# Fitting a nanobody to a response regulator domain

How does a binder grip a surface where acidic side chains lie beside exposed hydrophobic ones? Charges need partners to repay the loss of water, while nonpolar patches need a close fit. That was the problem posed by this response regulatory domain-containing protein from Methanosarcinales. All structures and outcomes here were computed, and none was checked by experiment.

The target: MTRHILIADDEPDIRELMAMFIGACDDDIETHIAENGEIAFEMYRQLAEGGARPDVVIMDLRMPVMDGIEATEKIIGDCPDAKVYVVTAYSDPGLIEEAMNAGAEDVVNKTTGFGEIAEMVRCALES

The starting nanobody: QVQLVESGGGLVQAGGSLRLSCAASRRSDNLVEMAWFRQAPGKEREFVAKINWYGDRTTYGDSVKGRFTISRDNAEYLVYLQMDSLKPEDTAVYYCAAEYVEYYSGRLRLIEYWGQGTQVTVSS

A model of the two together, with the target as the first chain:
Amino acid sequence: MTRHILIADDEPDIRELMAMFIGACDDDIETHIAENGEIAFEMYRQLAEGGARPDVVIMDLRMPVMDGIEATEKIIGDCPDAKVYVVTAYSDPGLIEEAMNAGAEDVVNKTTGFGEIAEMVRCALES
Amino acid sequence: QVQLVESGGGLVQAGGSLRLSCAASRRSDNLVEMAWFRQAPGKEREFVAKINWYGDRTTYGDSVKGRFTISRDNAEYLVYLQMDSLKPEDTAVYYCAAEYVEYYSGRLRLIEYWGQGTQVTVSS
């Protein structure tokens, strides 16, 4: 019933906007916020152990403490079925390739739009 | 439209220091982040540093960590890159970038703006 979305981004305004747009997709969506990759990984594990495994993870790349590539690797390493979508700014082909190699489902540029990112999440929840 | 103007580049000997600055033409609450990138001849653009605009959170590329410091002046919409212990490998065109959250045609999205760059040359 309740769907869980984990959002990792080091920019507070971006986290808030993503959570707002994604949460607006359905009353049964619960969003969880992480400010870096280390917190995202630990939160994923805690949610999974608590029976609220995230259905989708939205992962920024350039974050302090632990970047999104490493965080994606760790999440996928613990849970190969995890659905991690990398959403980043200042994208380049090398980083996109690294993210896909780490196990990301897709890489999307933040310039796409917050509504478009939310639609991507909605579609992912239906698959 | 946002224009970003870099300054402070030049020629310096290895071991020296330079301070780059970047001025953003639009002064608005929609600015969320500023960053520095660099590109050496024949190489891809490399991330150098970023700073969130309303907090003091900074992130550095591995090749410059401990030597470069990014900072800002919120009142003047300026960002700085203090470059210490410069090496010949730091020779590049340095670009300022800024991210704004903008509302356009019923869509809220992140927009990236880039400066034209400033040359930094570090001689051995």

Numbering runs sequentially along each chain, not by an antibody scheme. At the start, the binder's CDR2 faced the target's acidic Asp10, Glu11 and Glu35. Binder framework, CDR1 and CDR3 residues surrounded the target's Tyr90, and CDR3 also reached the target's Leu17, Phe21 and Phe114. Each trial modified the best design so far, the incumbent.

## 1. Leu110 to Val

The binder's Leu110, in CDR3, packed against the target's Lys110 and Thr111. Per the model, shortening it to valine probably boosted affinity, and the variant became the incumbent. Valine kept both contacts, and the backbone of binder Glu99 gained a hydrogen bond to target Tyr90. The smaller side chain may have let the loop settle closer.

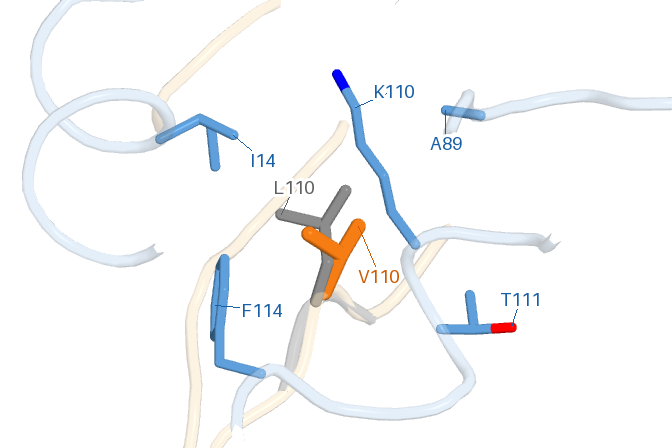
Leu110 to Val near target Ile14, Lys110, Thr111 and Phe114, with the old side chain gray, the new one orange and target residues blue. These views use one predicted model apiece and draw its polar contacts as dashes; the discussion ignores those that don't recur across predictions.

## 2. Glu112 to Gln

In CDR3, Glu112 hydrogen-bonded to the backbone of target Tyr90 and packed against that residue and target Thr111. Here glutamine lowered predicted binding sharply. The packing survived, but the hydrogen bond moved to the backbone of target Ala89, and binder Glu99 lost its bond to Tyr90. An amide, though similar in size, apparently could not replace the carboxylate as an acceptor.

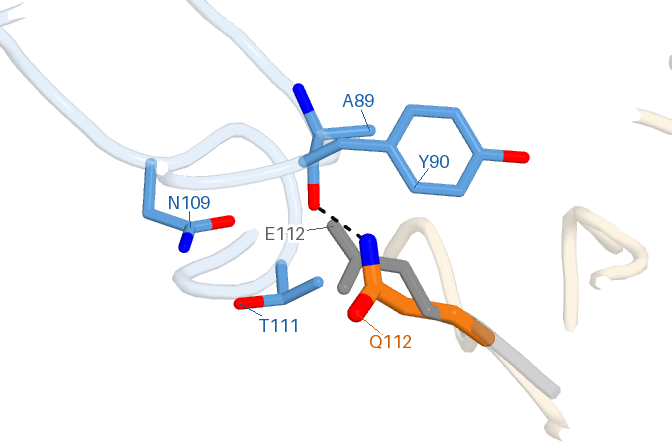
Glu112 to Gln beside target Ala89, Tyr90 and Thr111.

## 3. Asn52 to Arg and Thr58 to Ile

These CDR2 residues only grazed the target, Asn52 at Glu11 and Thr58 at Pro64. Per the model, the pair of substitutions probably impaired recognition severely. No reliable pose emerged. Arginine might seem suited to an acidic patch, but its effect could not be separated from the isoleucine's.

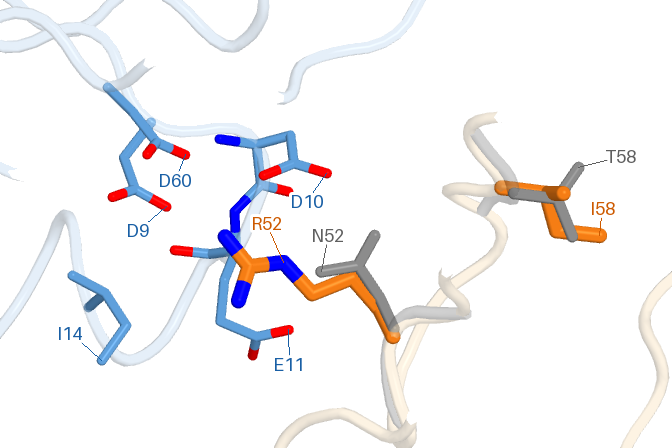
Asn52 to Arg and Thr58 to Ile, overlaid on the incumbent's pose near target Asp10, Glu11 and Asp60.

## 4. Asn52 to Asp

Asn52, at the edge of target Glu11, now changed alone. The aspartate variant was predicted to bind less avidly than the incumbent. It packed against Glu11 but brought a negative charge close to both that residue and target Asp10, making repulsion a plausible cause.

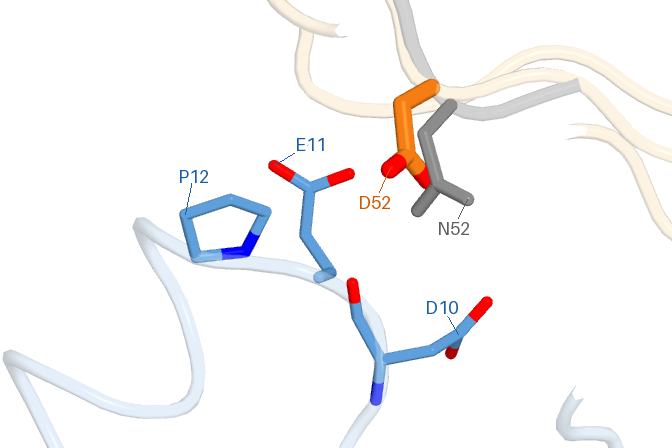
Asn52 to Asp facing target Asp10, Glu11 and Pro12.

## 5. Ala98 to Gly and Arg109 to Tyr

In CDR3, Ala98 brushed target Tyr90, while Arg109 packed against target Thr111 and hydrogen-bonded to its backbone. The predicted change in binding was a large decrease. The complex could not be modelled with confidence. Glycine may have loosened the loop, or tyrosine may have fitted poorly; the trial could not distinguish them.

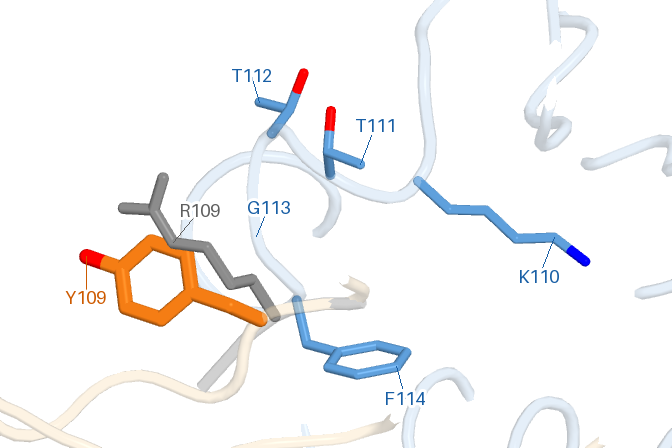
Arg109 to Tyr, overlaid on the incumbent's pose along target Lys110 to Phe114.

## 6. Lys50 to Leu and Arg57 to Leu

In CDR2, Lys50 formed a salt bridge with target Asp10, packed against target Arg62 and hydrogen-bonded to its backbone. Arg57 formed a salt bridge with target Glu35. Per the model, the two leucines probably lowered affinity. Both bridges and the hydrogen bond vanished, and the leucines scarcely reached the target. Lost charge pairing was the likely cost, though neither position was tested alone.

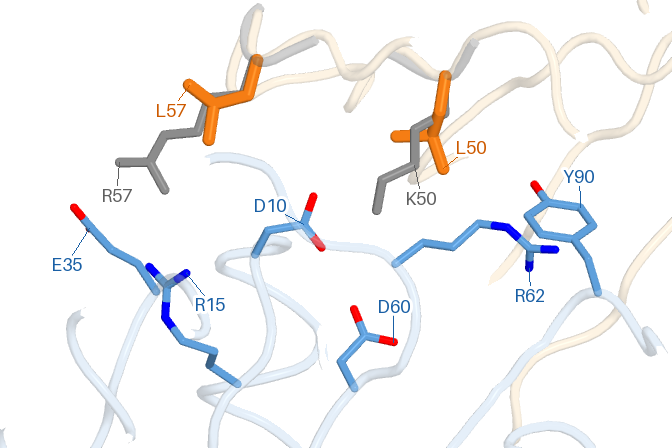
Lys50 to Leu and Arg57 to Leu near target Asp10, Glu35 and Arg62.

## 7. Arg109 to Thr

The binder's Arg109 held target Thr111 through packing and a hydrogen bond to its backbone. Here threonine lowered predicted binding. It bonded to the backbone of target Lys110, Thr111 and Gly113, yet both it and binder Val110 lacked the earlier packing against Thr111, and binder Glu99 lost its bond to target Tyr90. The added hydrogen bonds apparently did not repay those losses.

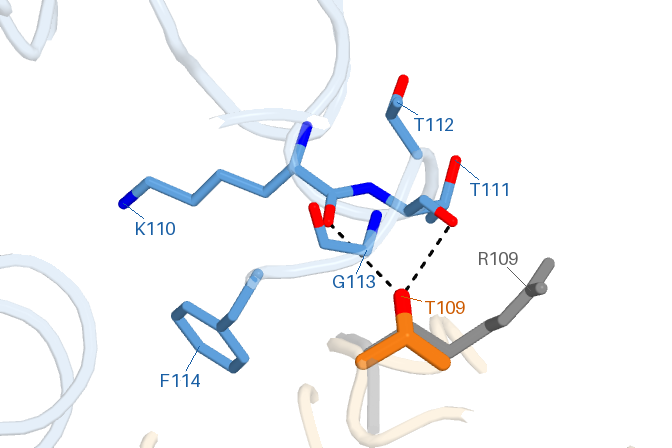
Arg109 to Thr beside target Lys110, Thr111 and Gly113.

## 8. Ala35 to Arg and Asn52 to Glu

Ala35 in CDR1 lightly touched target Tyr90, as Asn52 in CDR2 did target Glu11. Per the model, these substitutions probably did severe harm to recognition. There was no trustworthy pose to inspect. Arginine could have crowded Tyr90, and glutamate could have repelled the acidic patch, but neither was isolated.

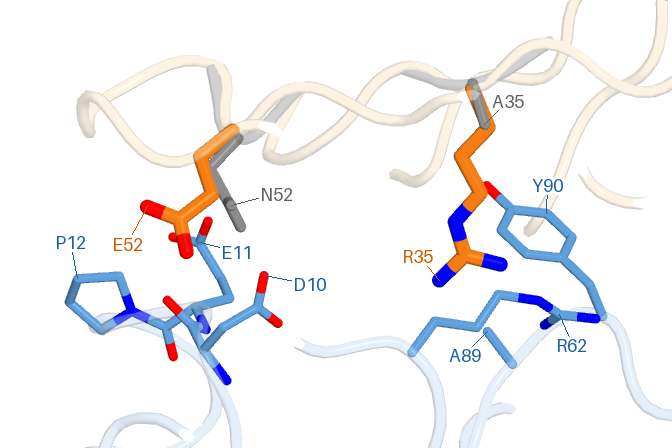
Ala35 to Arg and Asn52 to Glu, overlaid on the incumbent's pose near target Asp10, Glu11, Arg62 and Tyr90.

## 9. Ala98 to Ile

Ala98, early in CDR3, made only glancing contact with target Tyr90. The isoleucine variant was expected to bind far less avidly than the incumbent. Isoleucine found no lasting target contact, and neighbouring Glu99 lost its bond to Tyr90. The added bulk may have disturbed the base of the loop.

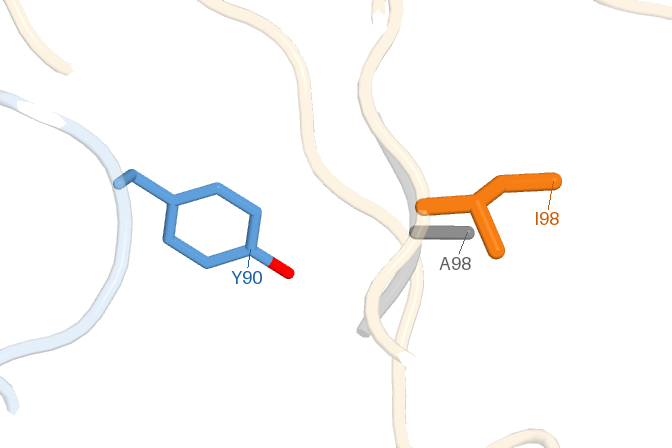
Ala98 to Ile near target Tyr90.

## 10. Ala97 to Leu

The binder's Ala97, at the start of CDR3, packed directly against target Tyr90. With leucine, predicted binding fell steeply. No convincing pose was found. Since a methyl group already reached the ring, there was probably no room for more.

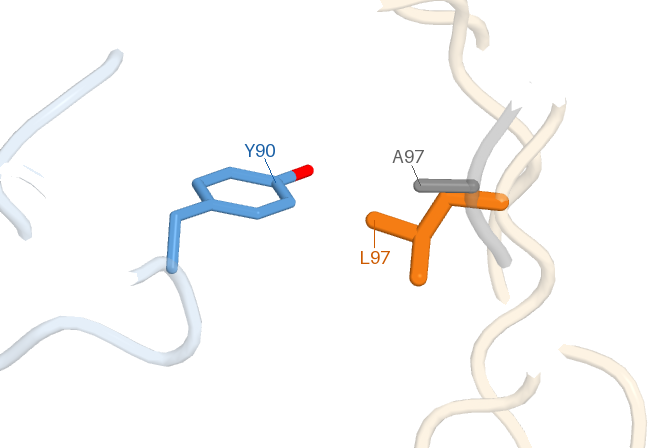
Ala97 to Leu beside target Tyr90.

## 11. Arg109 to Ile

This substitution again removed the arginine that gripped target Thr111. Per the model, isoleucine probably lowered affinity. It packed against target Gly113 instead. As with threonine, binder Val110 left Thr111 and binder Glu99 lost its bond to target Tyr90, suggesting that arginine helped position the wider loop.

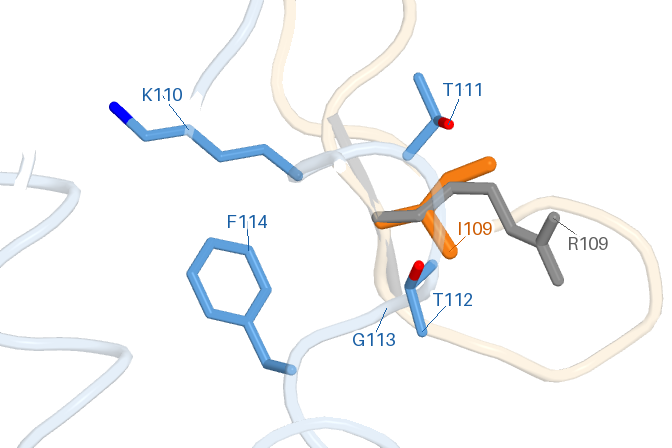
Arg109 to Ile beside target Thr111 and Gly113.

## 12. Trp53 to Phe

Trp53 in CDR2 barely reached target Glu11. Here phenylalanine kept predicted binding about steady, and the incumbent stayed. The new ring had no persistent target contact. Although binder Arg57 gained a salt bridge to Glu11, position 53 itself seemed peripheral.

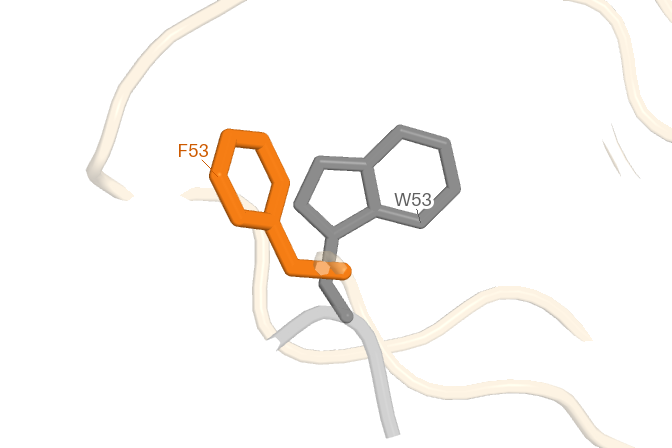
Trp53 to Phe, with no target residue close enough to be drawn.

## 13. Val32 to Pro

Val32 in CDR1 packed against target Glu11. Per the model, proline probably impaired recognition greatly. That contact disappeared, as did the bond from binder Glu99 to target Tyr90. Proline restricts the backbone and lacks an amide hydrogen, so it may have reshaped CDR1.

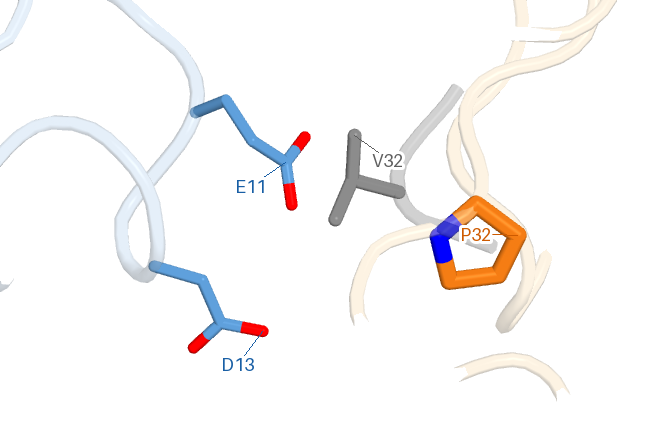
Val32 to Pro near target Glu11 and Asp13.

## 14. Glu99 to Leu

Glu99 in CDR3 hydrogen-bonded through its backbone to target Tyr90. The leucine variant was predicted to bind more avidly, and it became the incumbent. Leucine packed against target Ala89 and Tyr90, while binder Glu33 gained a hydrogen bond to Tyr90. Binder Val110 exchanged target Thr111 for Ile14 and Phe114. A nonpolar side chain probably suited this spot better than a charge, even without the old hydrogen bond.

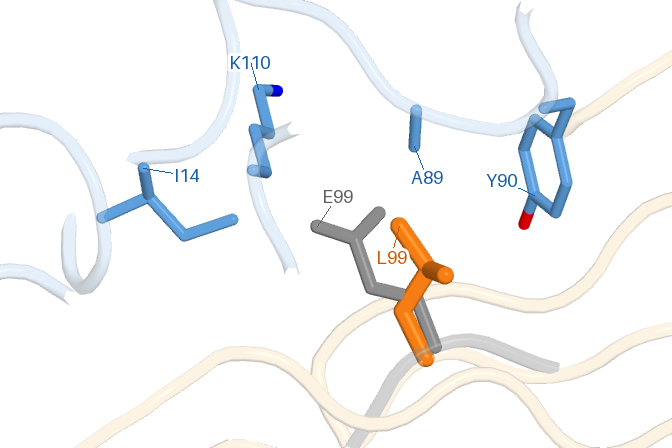
Glu99 to Leu among target Ile14, Ala89, Tyr90 and Lys110.

## 15. Asn52 to Ile and Ile111 to Ala

In the new incumbent, Asn52 hydrogen-bonded to target Glu11, while the binder's Ile111 in CDR3 had no stable target contact. The predicted change in binding was an increase, and both substitutions were carried forward. Ile52 packed against target Asp10 and Glu11, Ala111 remained out of contact, and binder Val101 gained packing against target Leu17. Isoleucine may have offered contact without repulsion, but alanine could also have helped by adjusting CDR3.

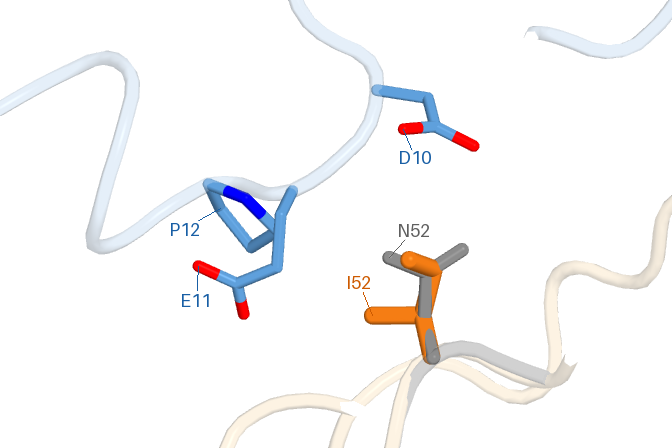
Asn52 to Ile facing target Asp10, Glu11 and Pro12.

## 16. Arg109 to Asp

The binder's Arg109 still packed against target Thr111. Per the model, reversing its charge probably lowered affinity. Aspartate bonded to the backbone of target Phe114 but sat close to the negative target Glu116. Binder Leu108 lost its packing against target Phe21 and Phe114 and its backbone bond to the latter. Repulsion and a displaced neighbour could both have contributed.

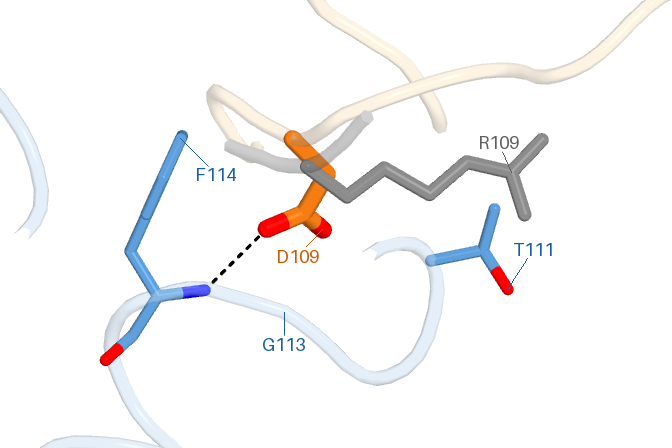
Arg109 to Asp beside target Thr111, Gly113 and Phe114.

## 17. Leu99 to Val and Glu112 to Met

In CDR3, Leu99 packed against target Ala89 and Tyr90, while Glu112 packed against Tyr90 and bonded to its backbone. Here the two substitutions lowered predicted binding markedly. Valine no longer reached Ala89; methionine touched both residues but lost the hydrogen bond. The binder's framework Trp114 also came away from Tyr90. Either substitution could have loosened the fit around the ring.

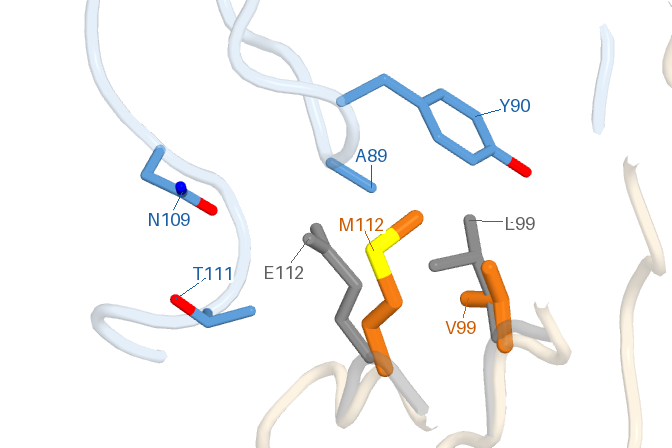
Leu99 to Val and Glu112 to Met around target Ala89 and Tyr90.

## 18. Glu112 to Asp

This substitution shortened the binder side chain bonded to the backbone of target Tyr90, while keeping its charge. Per the model, it probably impaired recognition, and the incumbent stayed. Aspartate lost that bond and only skimmed target Tyr90, Ser91 and Thr111. Together with the glutamine result, this suggested that both reach and charge mattered.

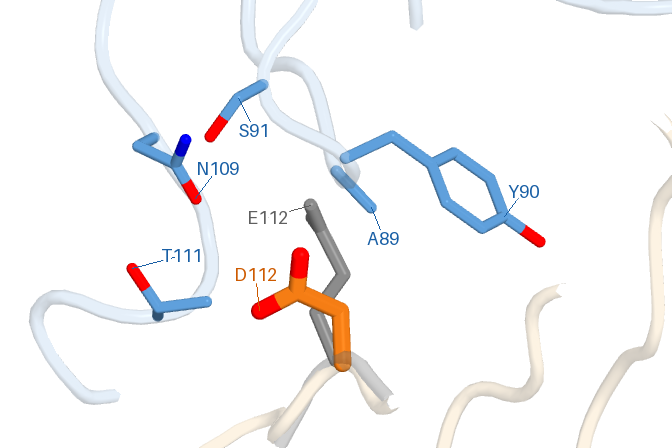
Glu112 to Asp near target Tyr90, Ser91 and Thr111.

## What the target wanted

The best design came from trial 15 and carried Ile52, Leu99, Val110 and Ala111. It was predicted to bind far better than the start, with a confidently modelled interface.

Its sequence: QVQLVESGGGLVQAGGSLRLSCAASRRSDNLVEMAWFRQAPGKEREFVAKIIWYGDRTTYGDSVKGRFTISRDNAEYLVYLQMDSLKPEDTAVYYCAALYVEYYSGRLRVAEYWGQGTQVTVSS

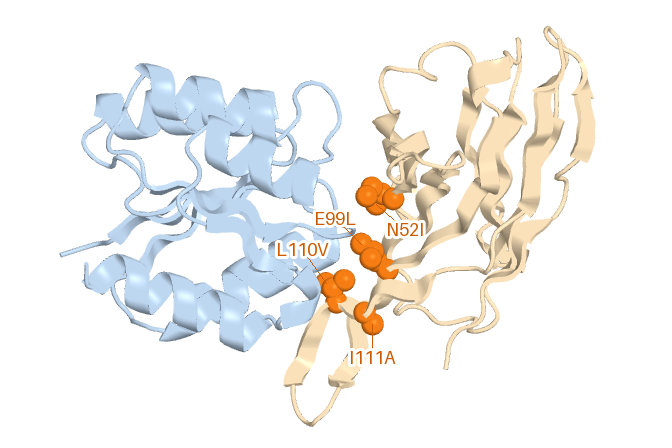
The final complex, with the target pale blue, the binder pale orange and side chains that differ from the start as orange spheres.

The predictions favored a close enclosure of target Tyr90: small alanines at binder positions 35 and 97, aromatic Phe37 and Trp114, nonpolar Leu99, and hydrogen bonds from Glu33 and a full-length Glu112. Along the target's hydrophobic stretch of Ile14, Leu17, Phe21 and Phe114, they favored compact Val110 beside the binder's Val101 and Leu108. Binder Arg107 paired with target Glu116, and Arg109 outperformed every replacement tried.

At the acidic patch, the predictions favored keeping binder Lys50 and Arg57 as partners for target Asp10 and Glu35, with uncharged Ile52 nearby, though its benefit was seen only alongside Ala111. They argued against negative charge at binder positions 52 and 109, bulk at 97 and 98, proline at 32, and a shorter or neutral side chain at 112.